Nanobody edits against a MoaF-related protein from Kribbella

This site on a MoaF-related domain-containing protein from Kribbella posed a mixed chemical problem. Its strands presented aromatic rings beside acidic side chains, while a neighbouring loop of glycine, proline and threonine offered little beyond backbone and small groups. A nanobody had to cover the rings while leaving the polar atoms with partners. Every structure here, and the effect of every edit, was computed rather than measured.

Target sequence: MKLIGHRVRVSYDSGAEYQVEYLSADKLRWSAVAGPTTGNSGIEEPTILELRDGVYWLNWLEADGTSISQVLDLNDLSLSEFSTYTTDTGDREKSFQQPAVVVLEQ

Starting nanobody: QVQLVESGGGLVQPGGSLRLSCAASGFTVEDYTMAWFRQAPGKEREGVSWLNGDTGLTTYVDSVKDRFTISRHNANNTVYLQMNMLKPEDTAIYYCAAGKHSGYFWPEGRWKYWGQGTQVTVSS

Here is the predicted structure of the unmutated complex.
Amino acid sequence: MKLIGHRVRVSYDSGAEYQVEYLSADKLRWSAVAGPTTGNSGIEEPTILELRDGVYWLNWLEADGTSISQVLDLNDLSLSEFSTYTTDTGDREKSFQQPAVVVLEQ
Amino acid sequence: QVQLVESGGGLVQPGGSLRLSCAASGFTVEDYTMAWFRQAPGKEREGVSWLNGDTGLTTYVDSVKDRFTISRHNANNTVYLQMNMLKPEDTAIYYCAAGKHSGYFWPEGRWKYWGQGTQVTVSS
Repeated sequence: MKLIGHRVRVSYDSGAEYQVEYLSADKLRWSAVAGPTTGNSGIEEPTILELRDGVYWLNWLEADGTSISQVLDLNDLSLSEFSTYTTDTGDREKSFQQPAVVVLEQ
Repeated sequence: QVQLVESGGGLVQPGGSLRLSCAASGFTVEDYTMAWFRQAPGKEREGVSWLNGDTGLTTYVDSVKDRFTISRHNANNTVYLQMNMLKPEDTAIYYCAAGKHSGYFWPEGRWKYWGQGTQVTVSS
């Protein structure tokens, strides 16, 4: 899987920015470098499917029941993200975002 | 019971400075990620600055970087936004917000507490 070993910067319209490293076929690390959680980091355990050469579908859950589904295309540096989450009032909401992606050099 | 109250807004000339205050009651600001948002007439509310409750680190959108400084004073349970070199495009209602979250995803629906806002007008 060519995704493994890549590092990317992901930038959302909200001002949130992350560095993401794809460590293995089922593990990624993220570090928040801008936005509300700047300085935090985490490890996620995505299910990753290669849809075609350089195109990956990543799906994971966060501890609070948030679901994240991403299609990352390394050929054109596009990322489409669909998420579901629980609001502070207990309602379930969805989000669709297409953040900007840059591949980082080692 | 829980309340965020912004103050310090007003009319200022371009190049001027203002300091906004956000006094919190019903929770401890040190335990939360604190943020300033703004909303200009006819525009969506946008995040301006954040102070991460877990790490103490601050961040800013590019348009205000090096001009605005978020800080907190734990003894009086208050968050501040120091705004320098103000421009007409900084004209907006400024809101204080508080939330907690440690995951990758942080949607706007997870800001638990909001103030009523304070008007900042930068007019030449």

Numbering ran sequentially along each chain, without an antibody scheme. At the start, the binder's CDR2 lay along the target's G35–N40 segment and its CDR3 reached across the strands. Each mutant was made from the best design so far, the baseline, and all edits were to the binder.

1. With K112→Q in CDR3, the complex was predicted to be about as stable as before. Lysine had rested against the target's D88 without forming a salt bridge, and glutamine did the same, so the charge appeared to matter little. The baseline stayed.

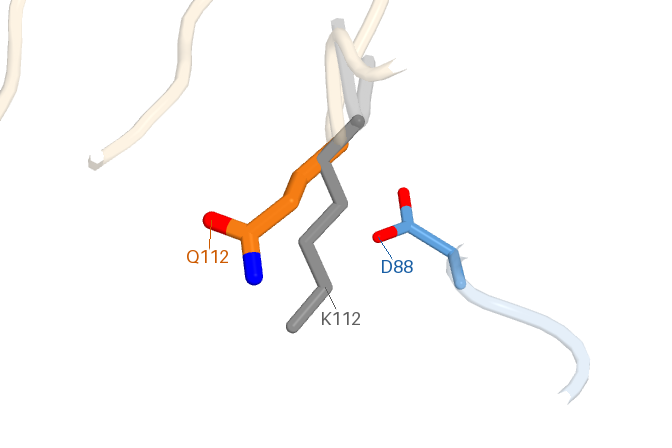
K112→Q beside target D88, with the old side chain gray, the new one orange and target residues blue. Dashes in these pictures mark polar contacts in a single prediction; the text goes by what most predictions agree on, which may be fewer bonds.

2. With Y104→R in CDR3, the modelled complex seemed more tightly bound. Tyrosine had lain against the target's Y12, Y18, W30 and W60, hydrogen-bonding to Y12. Arginine gave up Y12 and W60 but kept Y18 and W30, and formed a salt bridge with target E62. Its flat, charged tip probably suited a pocket that was both aromatic and acidic. This became the baseline.

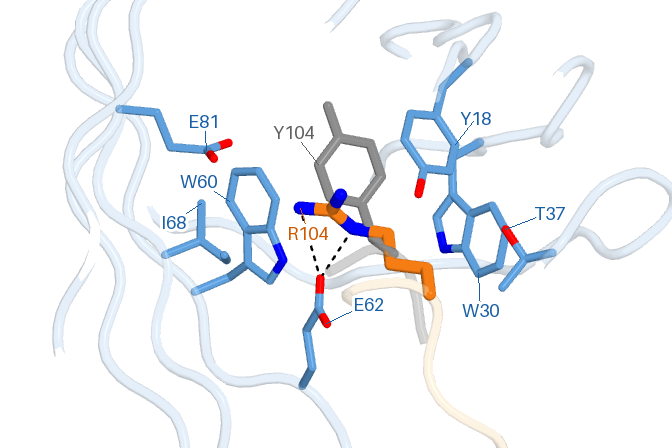
Y104→R among target Y18, W30, W60 and E62.

3. Carrying G109→Q in CDR3, the binder was expected to attach about as firmly. Glycine had made a backbone-to-backbone hydrogen bond with the target's D88; glutamine instead bonded to target Y85 and touched T87. The exchange looked even, and glycine was retained.

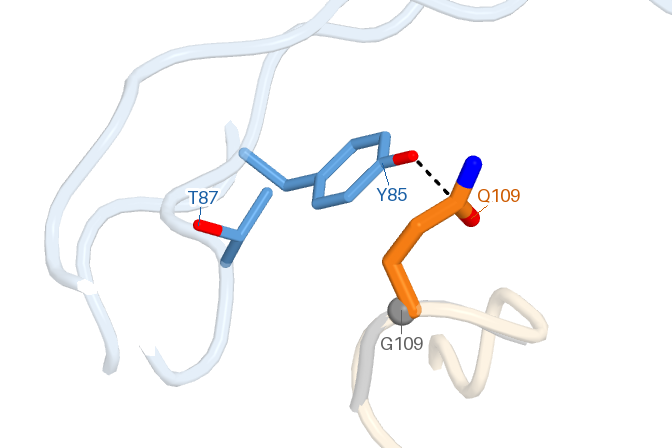
G109→Q near target Y85 and T87.

4. As a variant of the baseline, P107→G with G109→S was predicted to be a far weaker binder, with no dependable placement on the target. The proline had sat against target Y85, and the glycine had bonded to D88. Losing proline's ring may have loosened CDR3, though neither edit was tested alone. Both were dropped.

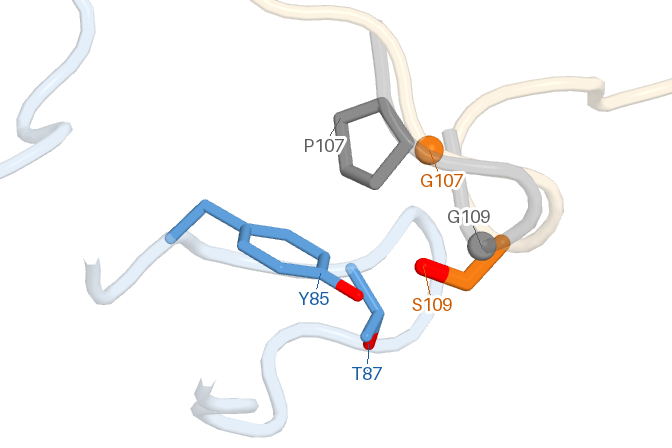
P107→G and G109→S near target Y85 and T87.

5. In predicted binding, W50→E with R104→S was a large step backward, and the binder's position became uncertain. W50, in CDR2, had covered the target's G15, G35 and P36, a surface plausibly better suited to a ring than to a carboxylate. Serine lacked the reach and charge that R104 had brought to target E62. Either change could have been responsible, and neither was kept.

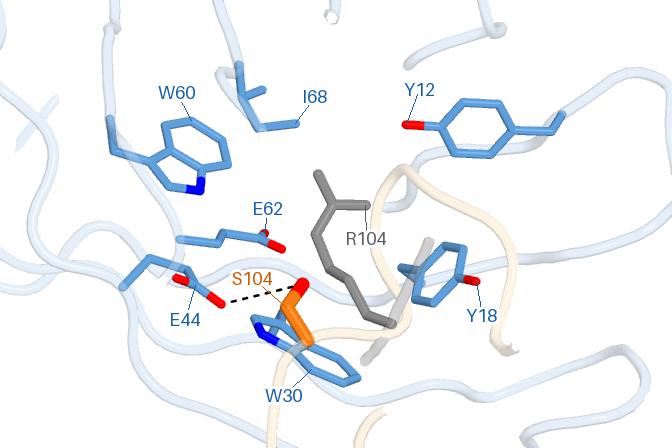
R104→S among target Y18, W30, W60 and E62.

6. Once the binder acquired R104→E and P107→L, the computed complex was far less stable and had no trustworthy arrangement. Glutamate would have brought a negative charge toward target E62, where arginine had paired with it, while leucine removed the proline lying on target Y85. Repulsion was a plausible but unproven cause. The pair was discarded.

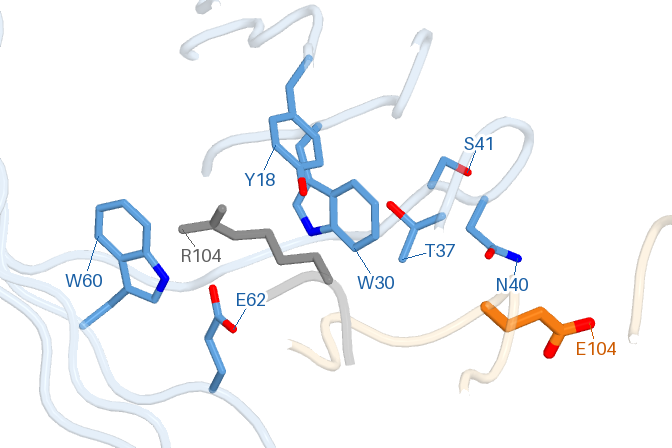
R104→E, laid onto the earlier design's pose, near target Y18, W30 and E62.

7. With R104→P and R110→N, the modelled complex seemed far more loosely bound, and no reliable binding geometry emerged. Besides R104's bridge to target E62, this removed R110's salt bridge to target D64 and its hydrogen bonds to T66 and the T86 backbone. CDR3 probably could not spare both charged anchors on this acidic surface. The baseline stood.

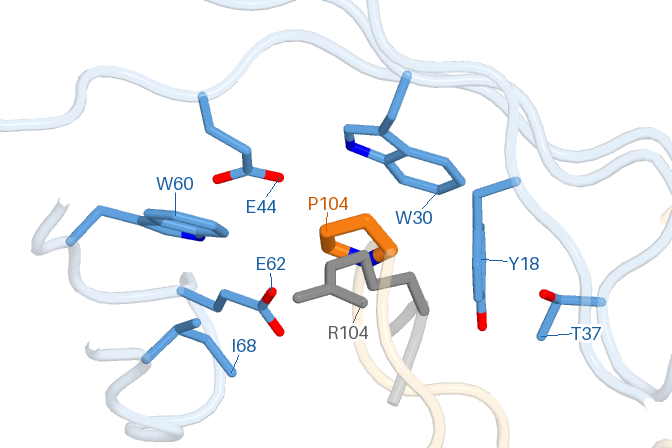
R104→P among target Y18, W30 and E62.

8. Carrying R104→L and K112→I, the binder was predicted to attach far less firmly and could not be placed with confidence. Leucine might have covered the target's Y18 and W30 but could not pair with E62, and isoleucine put a hydrocarbon where lysine had met target D88. The earlier tolerance of glutamine at 112 pointed toward position 104, without clearing isoleucine. Neither edit was carried forward.

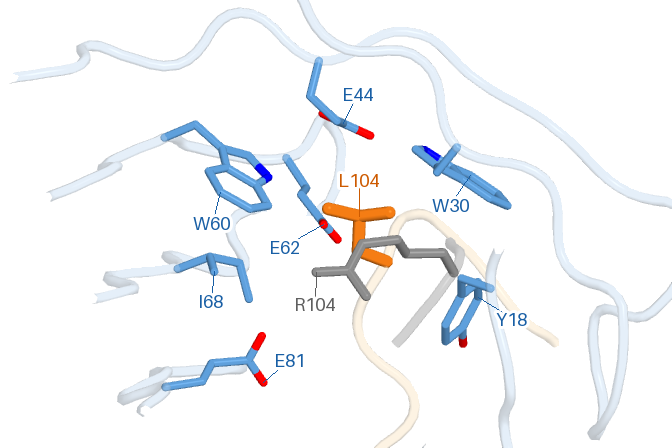
R104→L, laid onto the earlier design's pose, near target Y18, W30 and E62.

9. As a variant of the baseline, R104→S with F105→G was a far weaker predicted binder, lacking any well-defined position. F105 had lain against the target's T66, S83 and Y85. Shrinking two adjacent large side chains presumably left CDR3 little with which to grip the strands. Both edits were rejected.

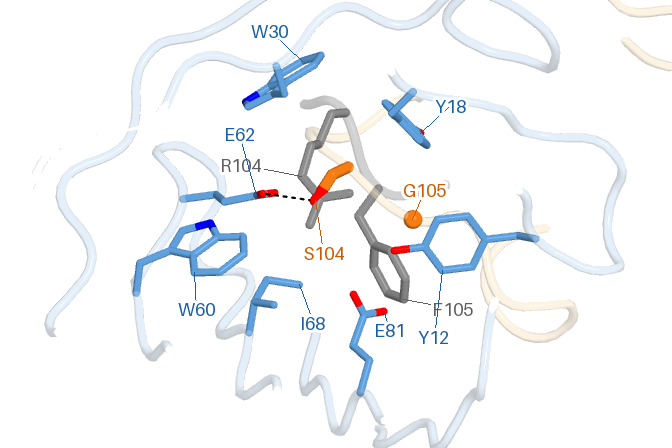
R104→S and F105→G near target Y18, W30, E62 and I68.

10. In computed binding, L57→Y with T59→W in CDR2 was a major step backward. Tyrosine kept leucine's contact with target T38 and added G39, but tryptophan lost threonine's contacts with A34 and T38 and only grazed G35. The binder's N52 also stopped resting on target P36 and T37. The larger rings may have kept CDR2 from seating closely, and they were not retained.

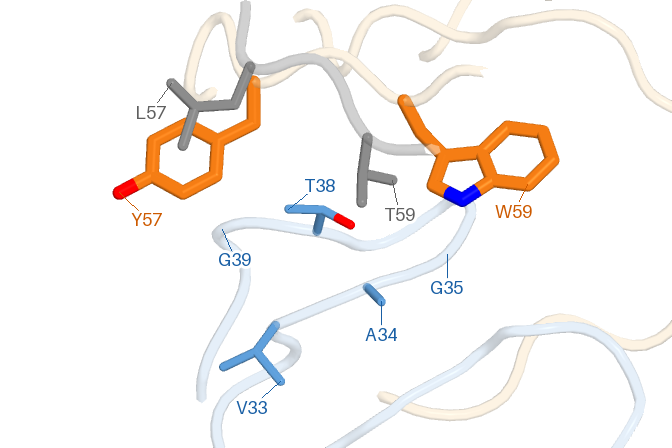
L57→Y and T59→W along target A34, G35, T38 and G39.

11. Given G56→D and W106→F, the complex was predicted to be more stable. Position 56, in CDR2, had no lasting contact with the target before or after. In CDR3, phenylalanine covered target P36 and T37 as tryptophan had, so the smaller ring seemed sufficient. A few contacts elsewhere disappeared, and the contacts did not explain the gain. Both edits entered the baseline.

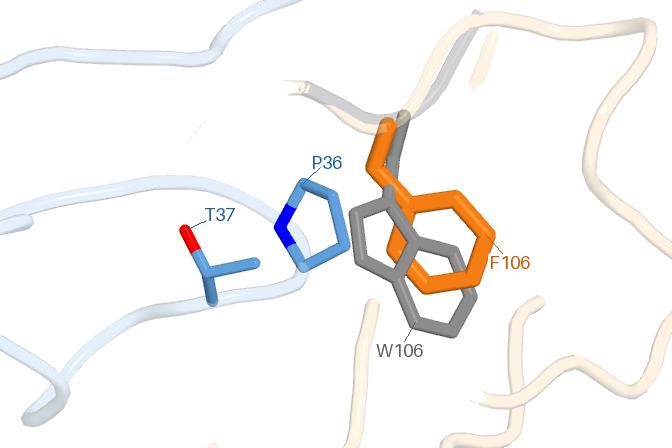
W106→F against target P36 and T37.

12. With D54→I and F105→L, the modelled complex seemed about as tightly bound. Isoleucine in CDR2, like aspartate, only brushed the target's N40. Leucine traded phenylalanine's contacts with target T66 and Y85 for one with Y18. The binder's G103 gained a backbone hydrogen bond to N40, while R104 lost a salt bridge it had made to target E81 in the latest baseline. These changes may have offset one another, and the baseline was unchanged.

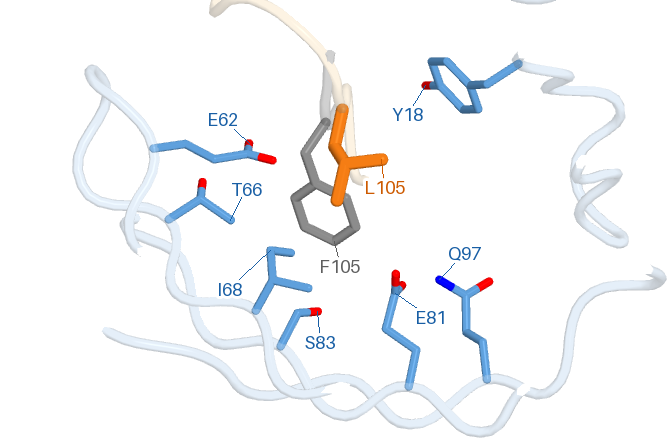
F105→L near target Y18, T66, I68 and E81.

13. Carrying R104→V and G109→H, the binder was expected to attach far less firmly, and its placement was unresolved. Short, uncharged valine could not reproduce arginine's bridges to target E62 and E81. Histidine added bulk where glycine had bonded to target D88, though glutamine had been tolerated there. Losing arginine seemed the likelier cause. Both edits were dropped.

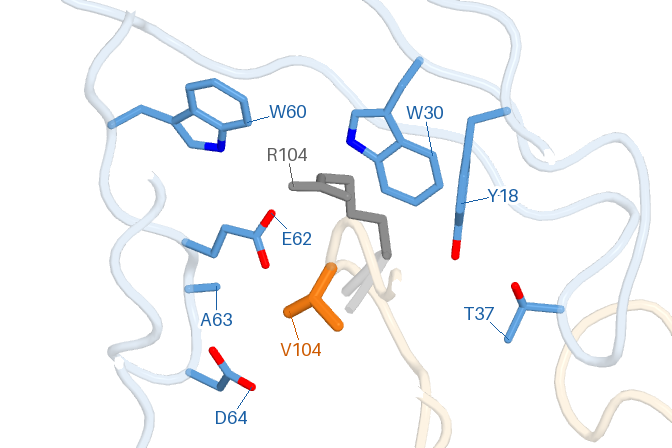
R104→V among target Y18, W30 and E62.

14. As a variant of the baseline, D54→E with W111→F was predicted to be a stronger binder. Glutamate, one carbon longer, hydrogen-bonded to target N40, which aspartate had barely reached. In CDR3, phenylalanine only skimmed target P36, where tryptophan had rested. The binder's H101 gained contact with target D64, although R104 lost its E81 bridge and framework D62 came near the like-charged target E17. The new hydrogen bond was an appealing explanation, but neither edit was isolated. Both joined the baseline.

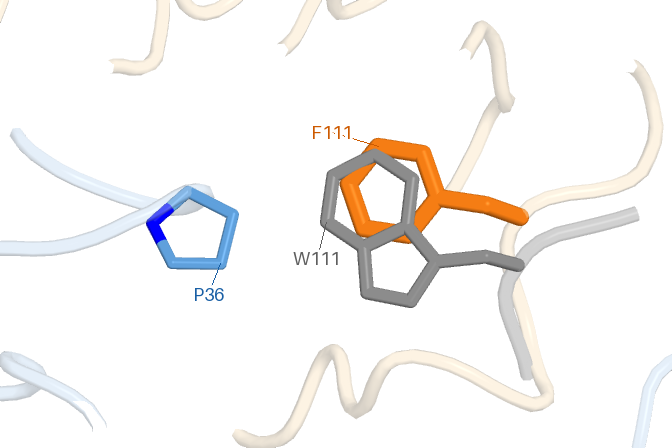
W111→F beside target P36.

15. In predicted binding, E54→R with R110→K fell far behind the baseline. Arginine lost glutamate's hydrogen bond to target N40. Lysine kept the D64 salt bridge and T66 hydrogen bond on the target and touched Y85, but missed the T86 backbone, perhaps because its tip lacked arginine's spread of donors. The binder's N52 also lost its bonds to the target's T37 and T38 backbone, suggesting that CDR2 had been unseated. Neither edit was kept.

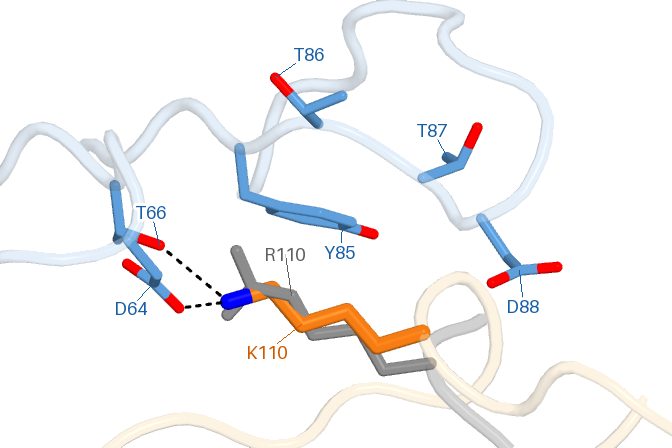
R110→K near target D64, T66, Y85 and T86.

16. Once the binder acquired L57→Q and G103→T, the computed complex was much less stable. Glutamine replaced leucine's packing on target T38 with a hydrogen bond to its backbone. Threonine, in CDR3, kept glycine's backbone bond to target N40 and added contact with W30. However, the binder shifted, and N52 lost its hold on target T37 and T38. New contacts with target D64 and D88 apparently did not compensate, and the baseline stood.

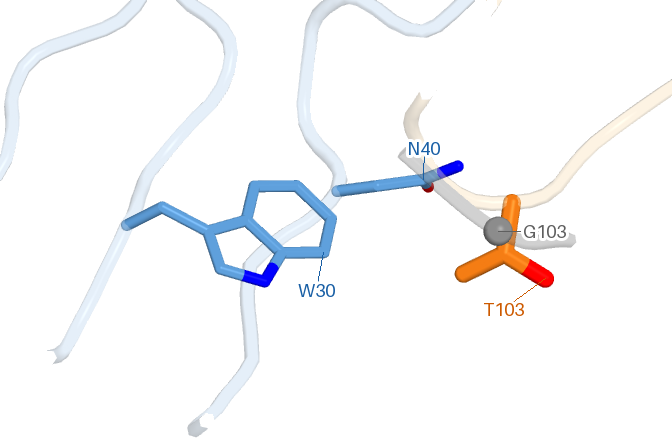
G103→T beside target W30 and N40.

17. With R104→Y, the modelled complex seemed more loosely bound. Tyrosine recovered its contacts with the target's Y12 and W60 but gave up the E62 salt bridge and the backbone bond to T37, and the binder's R110 lost its bond to target T86. This single reversal suggested that a charged partner for E62 was worth more than wider aromatic contact. Arginine stayed.

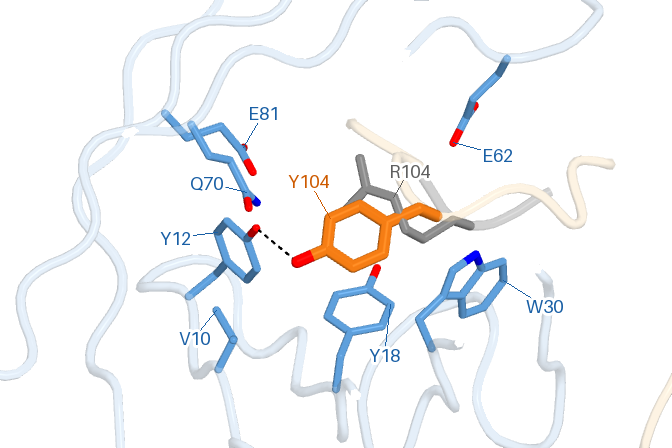
R104→Y among target Y12, Y18, W30 and E62.

18. Carrying T33→L and N52→H, the binder was predicted to attach much less firmly. Leucine in CDR1 made fuller contact with target P36 than threonine had. Histidine bonded to the backbone of target P36 and T38 but lost asparagine's bonds to T37 and N40. The binder's E54 and T55 lost their hydrogen bonds too, so the bulkier pair had probably disturbed the CDR2 network. Both were discarded.

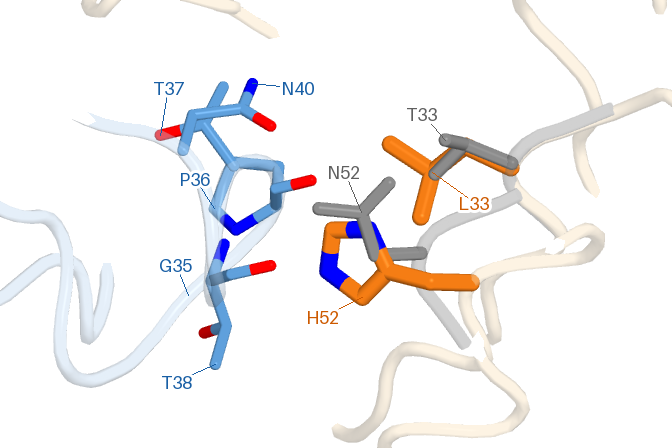
T33→L and N52→H along target P36, T37, T38 and N40.

The best design was mutant 14, carrying D54→E, G56→D, Y104→R, W106→F and W111→F. It was predicted to bind far better than the starting nanobody, with a confidently modelled interface.

Final nanobody: QVQLVESGGGLVQPGGSLRLSCAASGFTVEDYTMAWFRQAPGKEREGVSWLNGETDLTTYVDSVKDRFTISRHNANNTVYLQMNMLKPEDTAIYYCAAGKHSGRFFPEGRFKYWGQGTQVTVSS

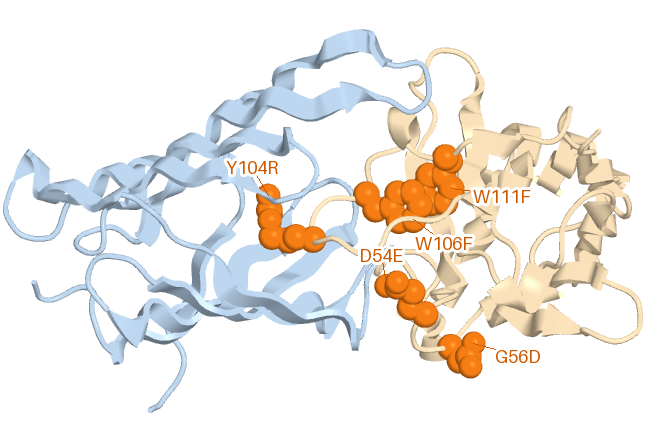
The whole final complex, with the target pale blue, the binder pale orange and side chains that differ from the start as orange spheres.

The predictions favored a binder that held two regions together. On the strands, they favored arginine at 104, lying against target Y18 and W30 and pairing with E62. Tyrosine was workable but inferior, and every mutant with a small, aliphatic or acidic residue there fared very poorly, though each carried a second edit. The best design also kept R110 on target D64, T66 and T86, with a hydrophobic residue at 105 and proline at 107 against Y85.

Along the target's G35–N40 segment, the predictions favored rings at binder positions 50 and 106 over P36, compact N52 and T55 bonding to the backbone, and E54 reaching N40. Positions 109 and 112 each accepted glutamine without benefit. The changes to avoid were those that removed CDR3's arginines, added bulk around binder positions 52, 57 and 59, or broke N52's hydrogen bonds, even when they brought new contacts elsewhere.